# An antibody Fv against a Rad60/SUMO-like domain

The starting design was an antibody Fv directed at a Rad60/SUMO-like domain-containing protein from Pentapetalae. All structures and outcomes described here were computed rather than measured.

Target sequence: MVRAVEESVRKDLDAALQSSPKSVAKEPVEPPPSDREKLVISIQDKDGLKQFRVYMDDKFERLFKMYADRIKVDTKNLVFCFDGDKINPAATPNSLEMEENDIIEVHVKST

Starting design: VH: QVQLKQSDAELVKPGASVKISCKASGYTSTKFRIHWVKQKPEQGLDWIGYIRVDNGRTKYNEKFKDKVTLTADKSSSTASMHLNSLTSEDSAVYFCKRNDLDRHYWGQGTTLTVSS VL: DILMTQSHKFMSTSVGDRVSITCKASQDIYDFLAWYQQKPGRSPKVLIYSATSRHTGVPDRFTGSGSGTDFTLTISNVQSEDLTDYFCQQSFELPWTFGVGTKLELK

Structure prediction before any mutation:
Amino acid sequence: MVRAVEESVRKDLDAALQSSPKSVAKEPVEPPPSDREKLVISIQDKDGLKQFRVYMDDKFERLFKMYADRIKVDTKNLVFCFDGDKINPAATPNSLEMEENDIIEVHVKST
Amino acid sequence: QVQLKQSDAELVKPGASVKISCKASGYTSTKFRIHWVKQKPEQGLDWIGYIRVDNGRTKYNEKFKDKVTLTADKSSSTASMHLNSLTSEDSAVYFCKRNDLDRHYWGQGTTLTVSS
Amino acid sequence: DILMTQSHKFMSTSVGDRVSITCKASQDIYDFLAWYQQKPGRSPKVLIYSATSRHTGVPDRFTGSGSGTDFTLTISNVQSEDLTDYFCQQSFELPWTFGVGTKLELK
């Protein structure tokens, strides 16, 4: 859900601000390996832009399902494109080399 | 109205280099990819790579990475494909292609003939 | 790379017939498949996108079916202008790959 994603983003920002490395002993401490990077992207439809904060390594099938549920349309009836090319639902923001504020366009399939 | 216009046919000698261009017109967005496809007679089509015209970002089929260099000129909405060290195996029709959501646009093709 | 296989390089038919051209992907590509028609010396013309959706301006005698790995282009009531080349293309991942094509000929 969009609300849950937005709340998660704020939580992560607060944690990042508070998680300045505490002084550690002279031995360097590796940060936790689970710092998953997030990205704000927009989905553009006929009604305007809708923003989502997503993990850079999450498959788009999850985002597309969330969007489709929000607008109450079956994902089978939607086409999602980045830079004009249809997005593979197994792709990720990382694999498409997406950047902050990039836009995914969505259209209802032509018949 | 979206159009992709490619440069004229080329006849070149082995060992030379050539540039094939593709000018995009008829739309308002500059955020699009131009894909390149090679078609030899009686053989299938090969995807060469793409370039995003507004920022020059490229992706290459590994098969072509040492043969082809893609460039773009944002101000003229023109993508160009440079082929080096030409041999008879490079003789083909080369197409530029753009997808716009559900729409598929192809250039008219540029025939390259490499002959002594 | 995803291999796209069209099992018949040539198919013979008659005007008015129904013919089906097949395409098989080496892995699940969902509905990321397009069918093209190409006449000699011309650019490919898209007939079907997303496996089953007819492109604007394409006669309804052309239908696409299938998903996953097995896809079919069916031409009902074949016309003389349909006697040309047809190939499939997957757009599920890069590099895009194409079937080698099927040439539809007069019986």
């Amino acid at each position: 859900m969009v609300r849950a994603v937005e709340e998660s983003v704020r939580k992560d920002l607060d944690a990042a601000l508070q998680s300045s490395p505490k002084s550690v002993a002279k031995e360097p401490v590796e940060p936790p390996p689970s710092d998953r990077e997030k990205l704000v992207i927009s989905i553009q439809d006929k009604d305007g832009l809708k923003q989502f904060r997503v993990y850079m390594d999450d498959k788009f099938e999850r985002l597309f399902k969330m969007y489709a549920d929000r607008i109450k349309v079956d994902t089978k009836n939607l086409v999602f494109c980045f830079d004009g090319d249809k997005i593979n639902p197994a792709a990720t923001p990382n694999s498409l080399e997406m950047e902050e504020n990039d836009i995914i366009e969505v259209h209802v399939k032509s018949t | 109205q979206v159009q992709l216009k490619q440069s004229d046919a080329e006849l070149v000698k082995p060992g030379a280099s050539v540039k094939i261009s593709c000018k995009a017109s008829g739309y308002t967005s500059t955020k699009f990819r131009i894909h390149w496809v090679k078609q030899k007679p009686e053989q299938g089509l090969d995807w060469i790579g793409y370039i995003r015209v507004d920022n020059g970002r490229t992706k290459y089929n590994e098969k072509f990475k040492d043969k082809v260099t893609l460039t773009a000129d944002k101000s003229s909405s023109t993508a160009s494909m440079h082929l080096n060290s030409l041999t008879s195996e490079d003789s083909a029709v080369y197409f530029c292609k753009r997808n716009d959501l559900d729409r598929h646009y192809w250039g008219q093709g540029t025939t390259l003939t490499v002959s002594s | 790379d995803i291999l796209m296989t069209q099992s018949h390089k040539f198919m013979s038919t008659s005007v008015g017939d129904r013919v089906s051209i097949t395409c098989k992907a080496s892995q699940d590509i969902y509905d990321f498949l397009a069918w093209y028609q190409q006449k000699p010396g011309r650019s490919p013309k898209v007939l079907i996108y997303s496996a089953t959706s007819r492109h604007t301006g394409v006669p309804d005698r052309f239908t696409g079916s299938g998903s996953g790995t097995d896809f079919t282009l069916t031409i009902s009531n074949v016309q003389s202008e349909d006697l040309t080349d047809y190939f499939c293309q997957q757009s599920f991942e890069l590099p895009w790959t194409f079937g080698v094509g099927t040439k539809l000929e007069l019986k």

H: and L: mark the binder's heavy and light chains, each numbered sequentially, and target residues carry no prefix.

The Fv sat over an acidic target loop, with H:Arg33 and H:Arg52 paired with Asp83, and H:Arg33, H:His35 and H:Asn99 gathered around Asp85. H:Leu101 lay against the neighboring strands, while L:Phe32 covered Lys86 through Pro89. Each candidate was built on the best design so far, the incumbent, and compared with it.

## Around the acidic loop

The first candidate, H:R33K, shortened the CDR-H1 side chain that formed salt bridges with Asp83 and Asp85. It was predicted to bind about as avidly as the incumbent, which stayed. Lysine kept the Asp85 bridge and the packing against Asp83, and added a hydrogen bond to the Phe82 backbone that may have offset the lost Asp83 bridge.

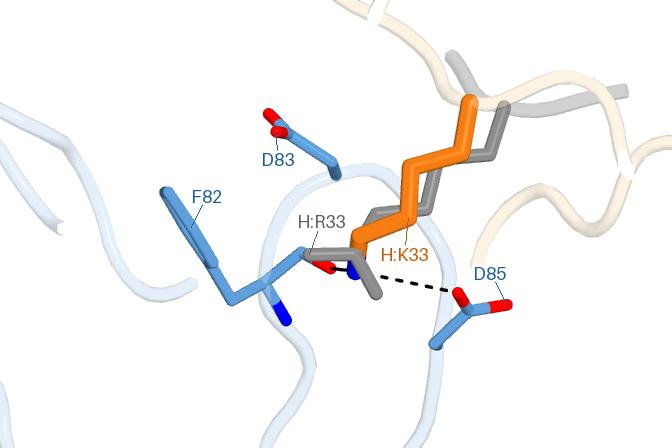
H:R33K beside Phe82, Asp83 and Asp85, with the old side chain gray, the new one orange and target residues blue. Dashes in these pictures mark polar contacts in a single prediction; the text goes by what most predictions agree on, which may be fewer bonds.

L:W96K replaced a CDR-L3 tryptophan that only grazed Asp85. Predicted affinity went down. No reliable pose emerged to explain why, though the ring may have supported the junction between the two chains.

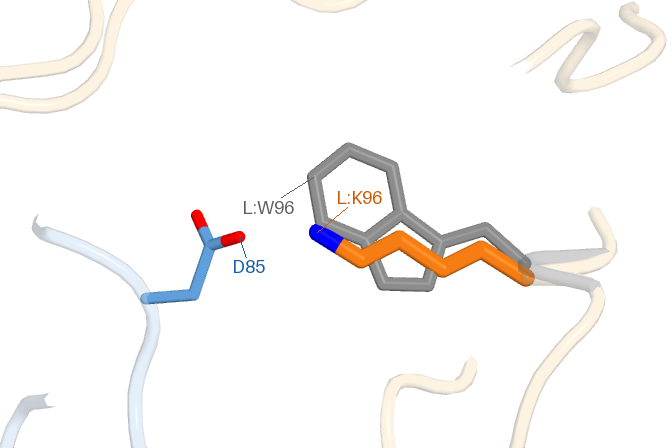
L:W96K near Asp85, with the variant laid onto the incumbent's pose.

Next, H:D100Y removed a negative charge close to Glu105, while L:F92H changed a residue that lay against Asn88 and hydrogen-bonded to it through its backbone. The computed effect on binding was strongly detrimental. The complex could not be placed with confidence, and neither substitution could be blamed individually.

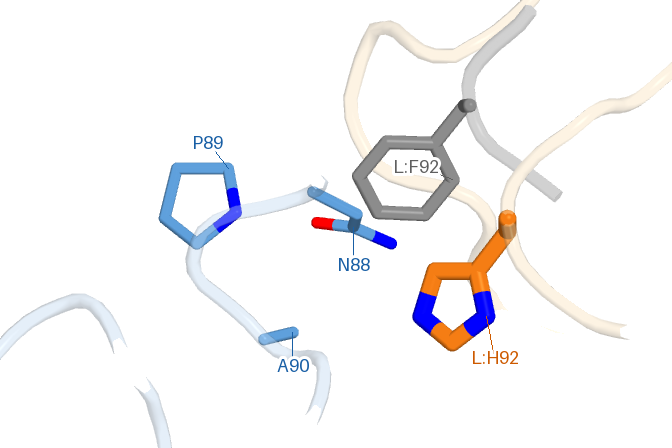
L:F92H with Asn88, Pro89 and Ala90.

H:R33V put a short, branched hydrocarbon in place of the arginine bridging Asp83 and Asp85. When it was modeled, the complex was greatly destabilized. There was no dependable pose, but the contrast with lysine suggested that this position needed reach and positive charge to meet the carboxylates.

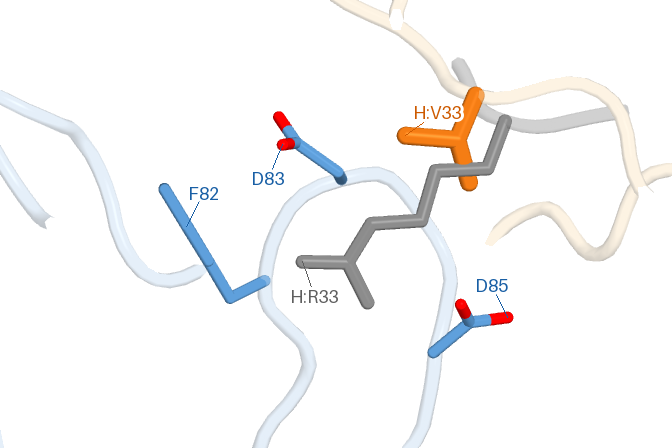
H:R33V with Phe82, Asp83 and Asp85.

In CDR-H2, H:R52Y replaced the other arginine that lay against Asp83 and formed a salt bridge with it. Once it was introduced, the predicted interaction weakened sharply. The binding geometry was left uncertain, but a neutral ring probably could not stand in for the ion pair. The starting design remained the incumbent.

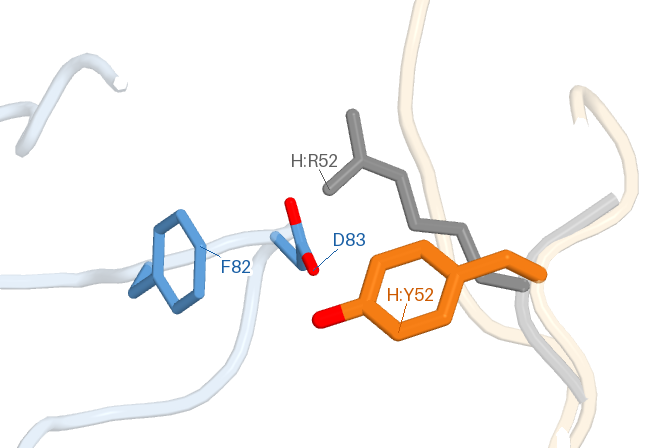
H:R52Y near Phe82 and Asp83, with the variant laid onto the incumbent's pose.

## CDR-H1, CDR-H3 and the target's strands

H:S29F enlarged a CDR-H1 serine that had no lasting contact with the target. This candidate was expected to bind more avidly, and it became the incumbent. The phenylalanine made no lasting contact either, but the pose shifted. H:Lys31 gained a salt bridge to Glu105 and H:Phe32 settled against Asp83 and Gly84, while H:Arg52 lost its packing against Asp83. The ring probably acted indirectly, by shaping the loop that presented its neighbors.

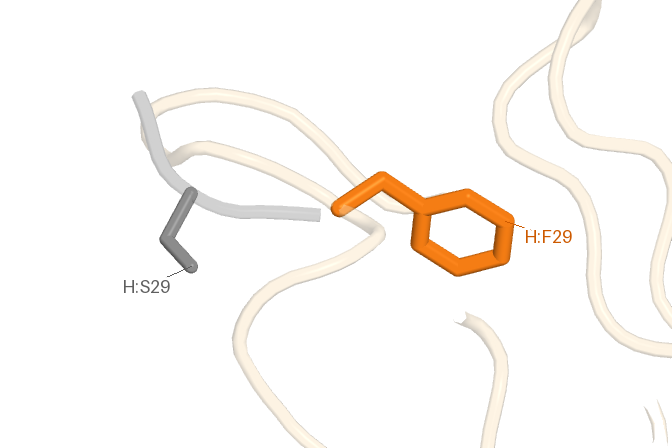
H:S29F, with the old binder laid onto the new pose and no target residue close enough to draw.

On that background, H:L101Y changed the CDR-H3 leucine that rested on Val79, Cys81 and His107 and shared a backbone hydrogen bond with Gly84. The predicted effect on binding was strongly favorable, and the substitution was carried forward with H:S29F.

Tyrosine kept the contacts with Val79, His107 and Gly84, but not Cys81. Elsewhere, some contacts slipped, including that of H:Phe32 with Asp83, and H:Asp54 came near the like charge of Asp83. These changes did not explain the gain, although a broad ring may have covered the strands better than leucine did.

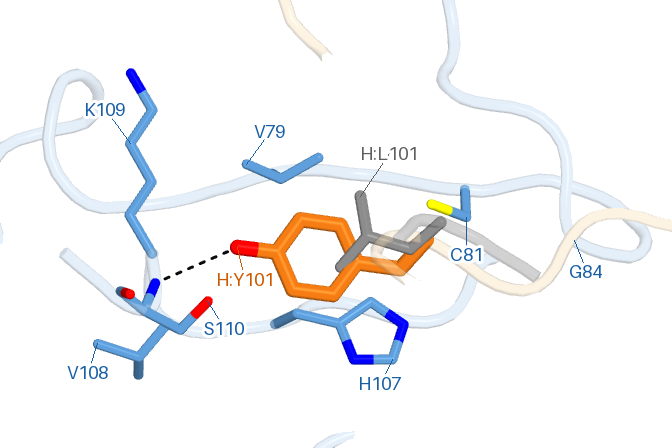
H:L101Y among Val79, Cys81, Gly84 and His107 through Ser110.

## Along the loop from Phe82 to Pro89

H:H35K altered a histidine that touched and hydrogen-bonded to Asp85, and its companion L:F32I removed the ring spanning Lys86 through Pro89. Predicted affinity fell steeply. The lysine formed a salt bridge with Asp85, but the isoleucine reached only Asn88. Lost aromatic coverage, a poorly fitting lysine or both could have been responsible. A new salt bridge was evidently no guarantee of improvement.

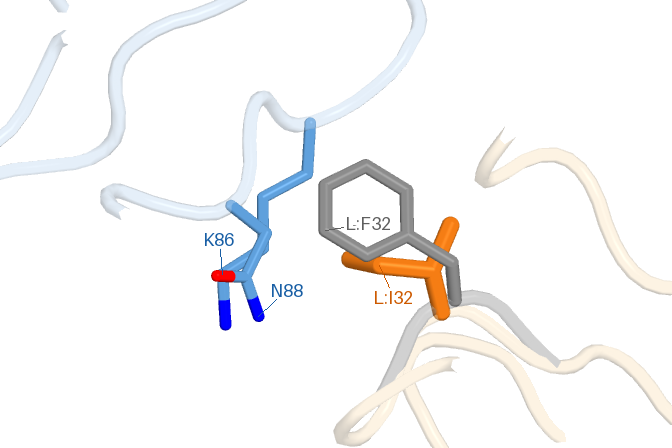
L:F32I with Lys86 and Asn88, the old binder laid onto the new pose.

H:F32Y added a hydroxyl to the heavy-chain ring lying against Gly84. When it was modeled, the stability of the complex was essentially unaffected, so phenylalanine stayed. Tyrosine made the same contact, and its hydroxyl found no partner on the target.

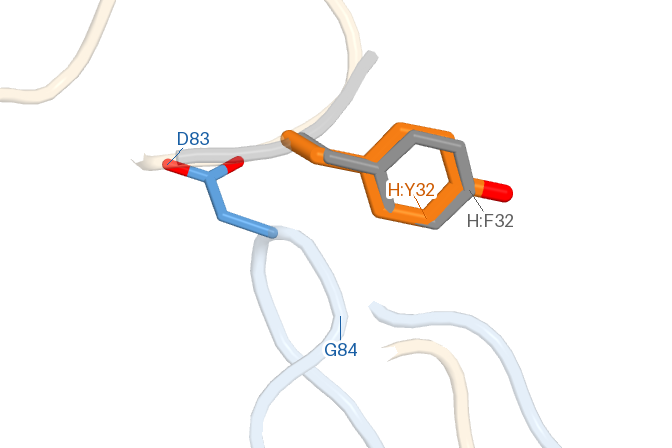
H:F32Y beside Asp83 and Gly84.

H:R33K was then tried on this incumbent, where the arginine lay against both aspartates, formed salt bridges with them and shared a backbone hydrogen bond with Asp83. The predicted interaction persisted at about the same strength, and arginine was retained. Lysine again traded the Asp83 bridge for a hydrogen bond to the Phe82 backbone, apparently an even exchange, while H:Tyr101 picked up Cys81.

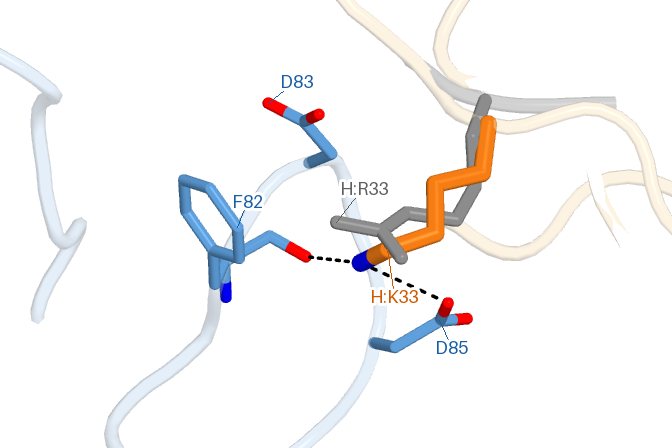
H:R33K with Phe82, Asp83 and Asp85.

H:R33G removed that bridging side chain altogether, and L:W96V shrank a tryptophan that by now rested on Asp85. The candidate was predicted to bind less avidly than the incumbent. Glycine held Asp83 through backbone hydrogen bonds alone, and valine made no stable target contact. New CDR-H2 contacts with Ser95 and Glu97 seemed insufficient to repay what both positions had lost at Asp85.

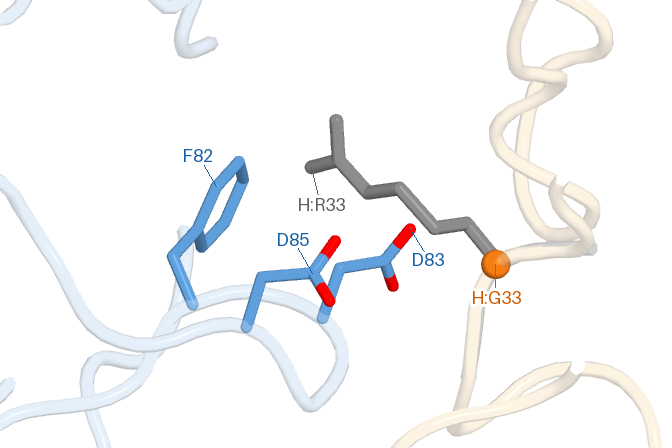
H:R33G with Phe82, Asp83 and Asp85.

Another pair, H:R33I and L:S50L, put hydrocarbons in place of the same arginine and of a CDR-L2 serine hydrogen-bonded to Lys86. Computed affinity dropped far below the incumbent's. No trustworthy pose was found. Neither new side chain could supply the former polar bonds, which plausibly explained the loss, though their shares were unknown.

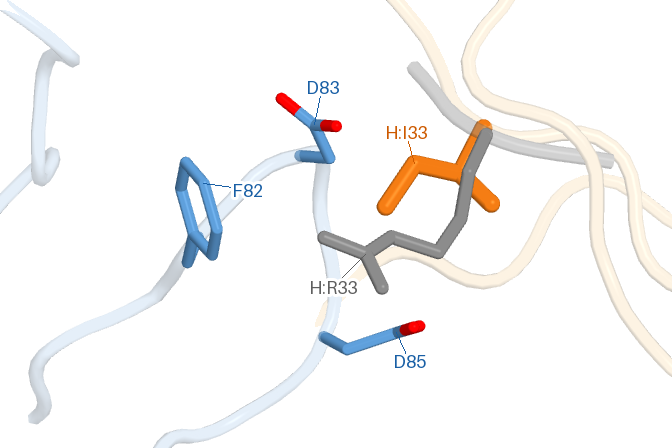
H:R33I near Phe82, Asp83 and Asp85, with the variant laid onto the incumbent's pose.

## The wider acidic patch

H:R57I removed the CDR-H2 arginine that formed a salt bridge with Glu99. Its predicted effect on binding was roughly neutral, and it was not adopted. Isoleucine leaned against Glu99 instead, H:Arg33 gained contact with Phe82, and H:Tyr101 reached Cys81 and Ser110. This outlying ion pair appeared easier to replace than the charges at the central loop.

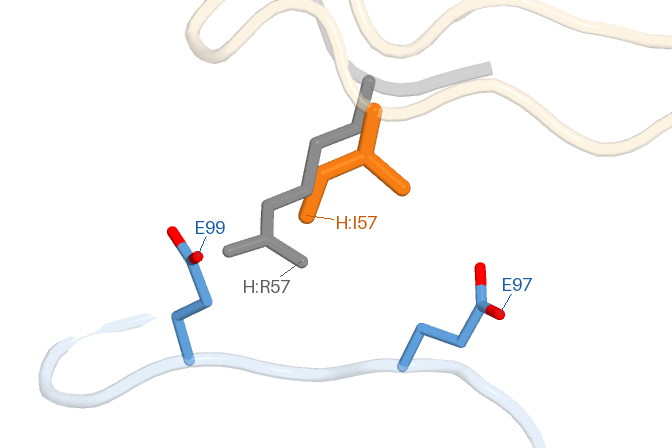
H:R57I with Glu97 and Glu99.

H:R33D reversed the charge facing Asp83 and Asp85, while L:F92N took away the ring against Asn88. In modeling, the complex was severely destabilized, and its arrangement remained uncertain. Repulsion among the carboxylates was a likely contributor, but lost packing at Asn88 could also have mattered.

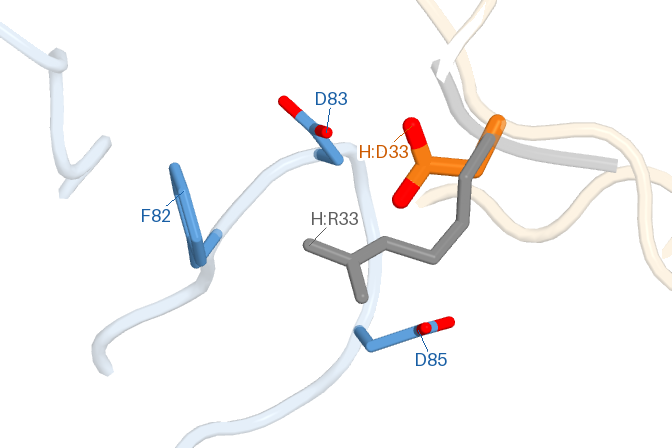
H:R33D near Phe82, Asp83 and Asp85, with the variant laid onto the incumbent's pose.

H:F32V replaced the ring on Gly84, and H:D100L neutralized the aspartate near Glu105. Once both were introduced, the predicted interaction weakened greatly. Valine only brushed Asp83, leucine scarcely reached Gly84, and the salt bridge from H:Lys31 to Glu105 disappeared. H:Arg33 and H:Arg52 also lost some packing. Any relief of repulsion seemed to be outweighed by a looser fit, which either substitution could have caused.

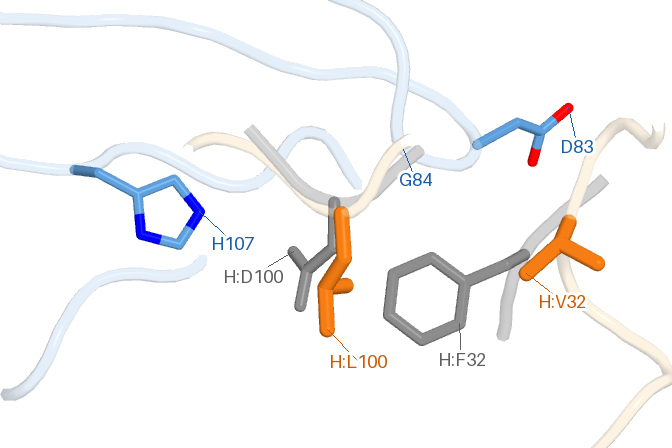
H:F32V and H:D100L with Asp83, Gly84 and His107.

H:R33K, at the arginine bridging Asp83 and Asp85, was next combined with H:D54W, which replaced a CDR-H2 aspartate close to Asp83 and Asp102. This candidate was expected to bind more avidly, and it became the incumbent.

Lysine made the same contacts as before, and tryptophan had no persistent contact with the target. H:Arg52 regained its packing against Asp83, and H:Tyr101 touched Cys81. Because H:R33K alone had been neutral on this background, the gain probably depended on H:D54W, perhaps through removal of a repulsive charge. Cooperation between the two could not be excluded.

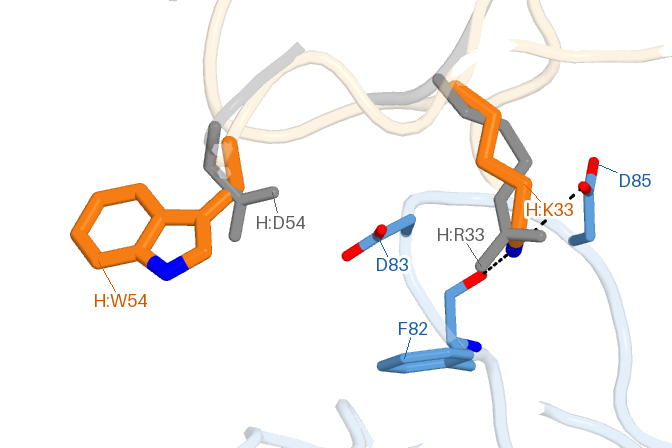
H:R33K and H:D54W with Phe82, Asp83 and Asp85.

## The whole interface

The best design overall carried H:S29F, H:R33K, H:D54W and H:L101Y. It was predicted to bind far better than the starting design, and its interface was modeled with confidence.

Final design: VH: QVQLKQSDAELVKPGASVKISCKASGYTFTKFKIHWVKQKPEQGLDWIGYIRVWNGRTKYNEKFKDKVTLTADKSSSTASMHLNSLTSEDSAVYFCKRNDYDRHYWGQGTTLTVSS VL: DILMTQSHKFMSTSVGDRVSITCKASQDIYDFLAWYQQKPGRSPKVLIYSATSRHTGVPDRFTGSGSGTDFTLTISNVQSEDLTDYFCQQSFELPWTFGVGTKLELK

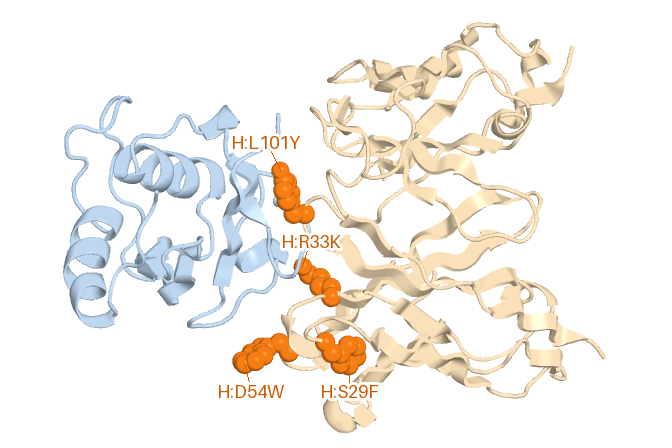
The final complex, with the target pale blue, the binder pale orange and the side chains that differ from the start as orange spheres.

The predictions favored long, positive side chains at the target's acidic loop: arginine or lysine at H:33 and arginine at H:52, with H:His35 and H:Asn99 hydrogen-bonding to Asp85. Around that center they favored aromatic rings, namely tyrosine at H:101 over the strands and phenylalanine or tyrosine at H:32 against Gly84. Away from direct contact, phenylalanine at H:29 helped, as probably did losing the acid at H:54. The charge at H:57 was dispensable.

They disfavored small, hydrophobic or acidic residues at H:33 and lysine in place of L:Trp96. Candidates that changed H:His35, H:Asp100, L:Phe32, L:Ser50 or L:Phe92 also fared poorly, though each changed two positions at once. On that evidence, the safer course was to keep those residues, preserving the light chain's aromatic cover over Lys86 through Pro89 and its hydrogen bond to Lys86.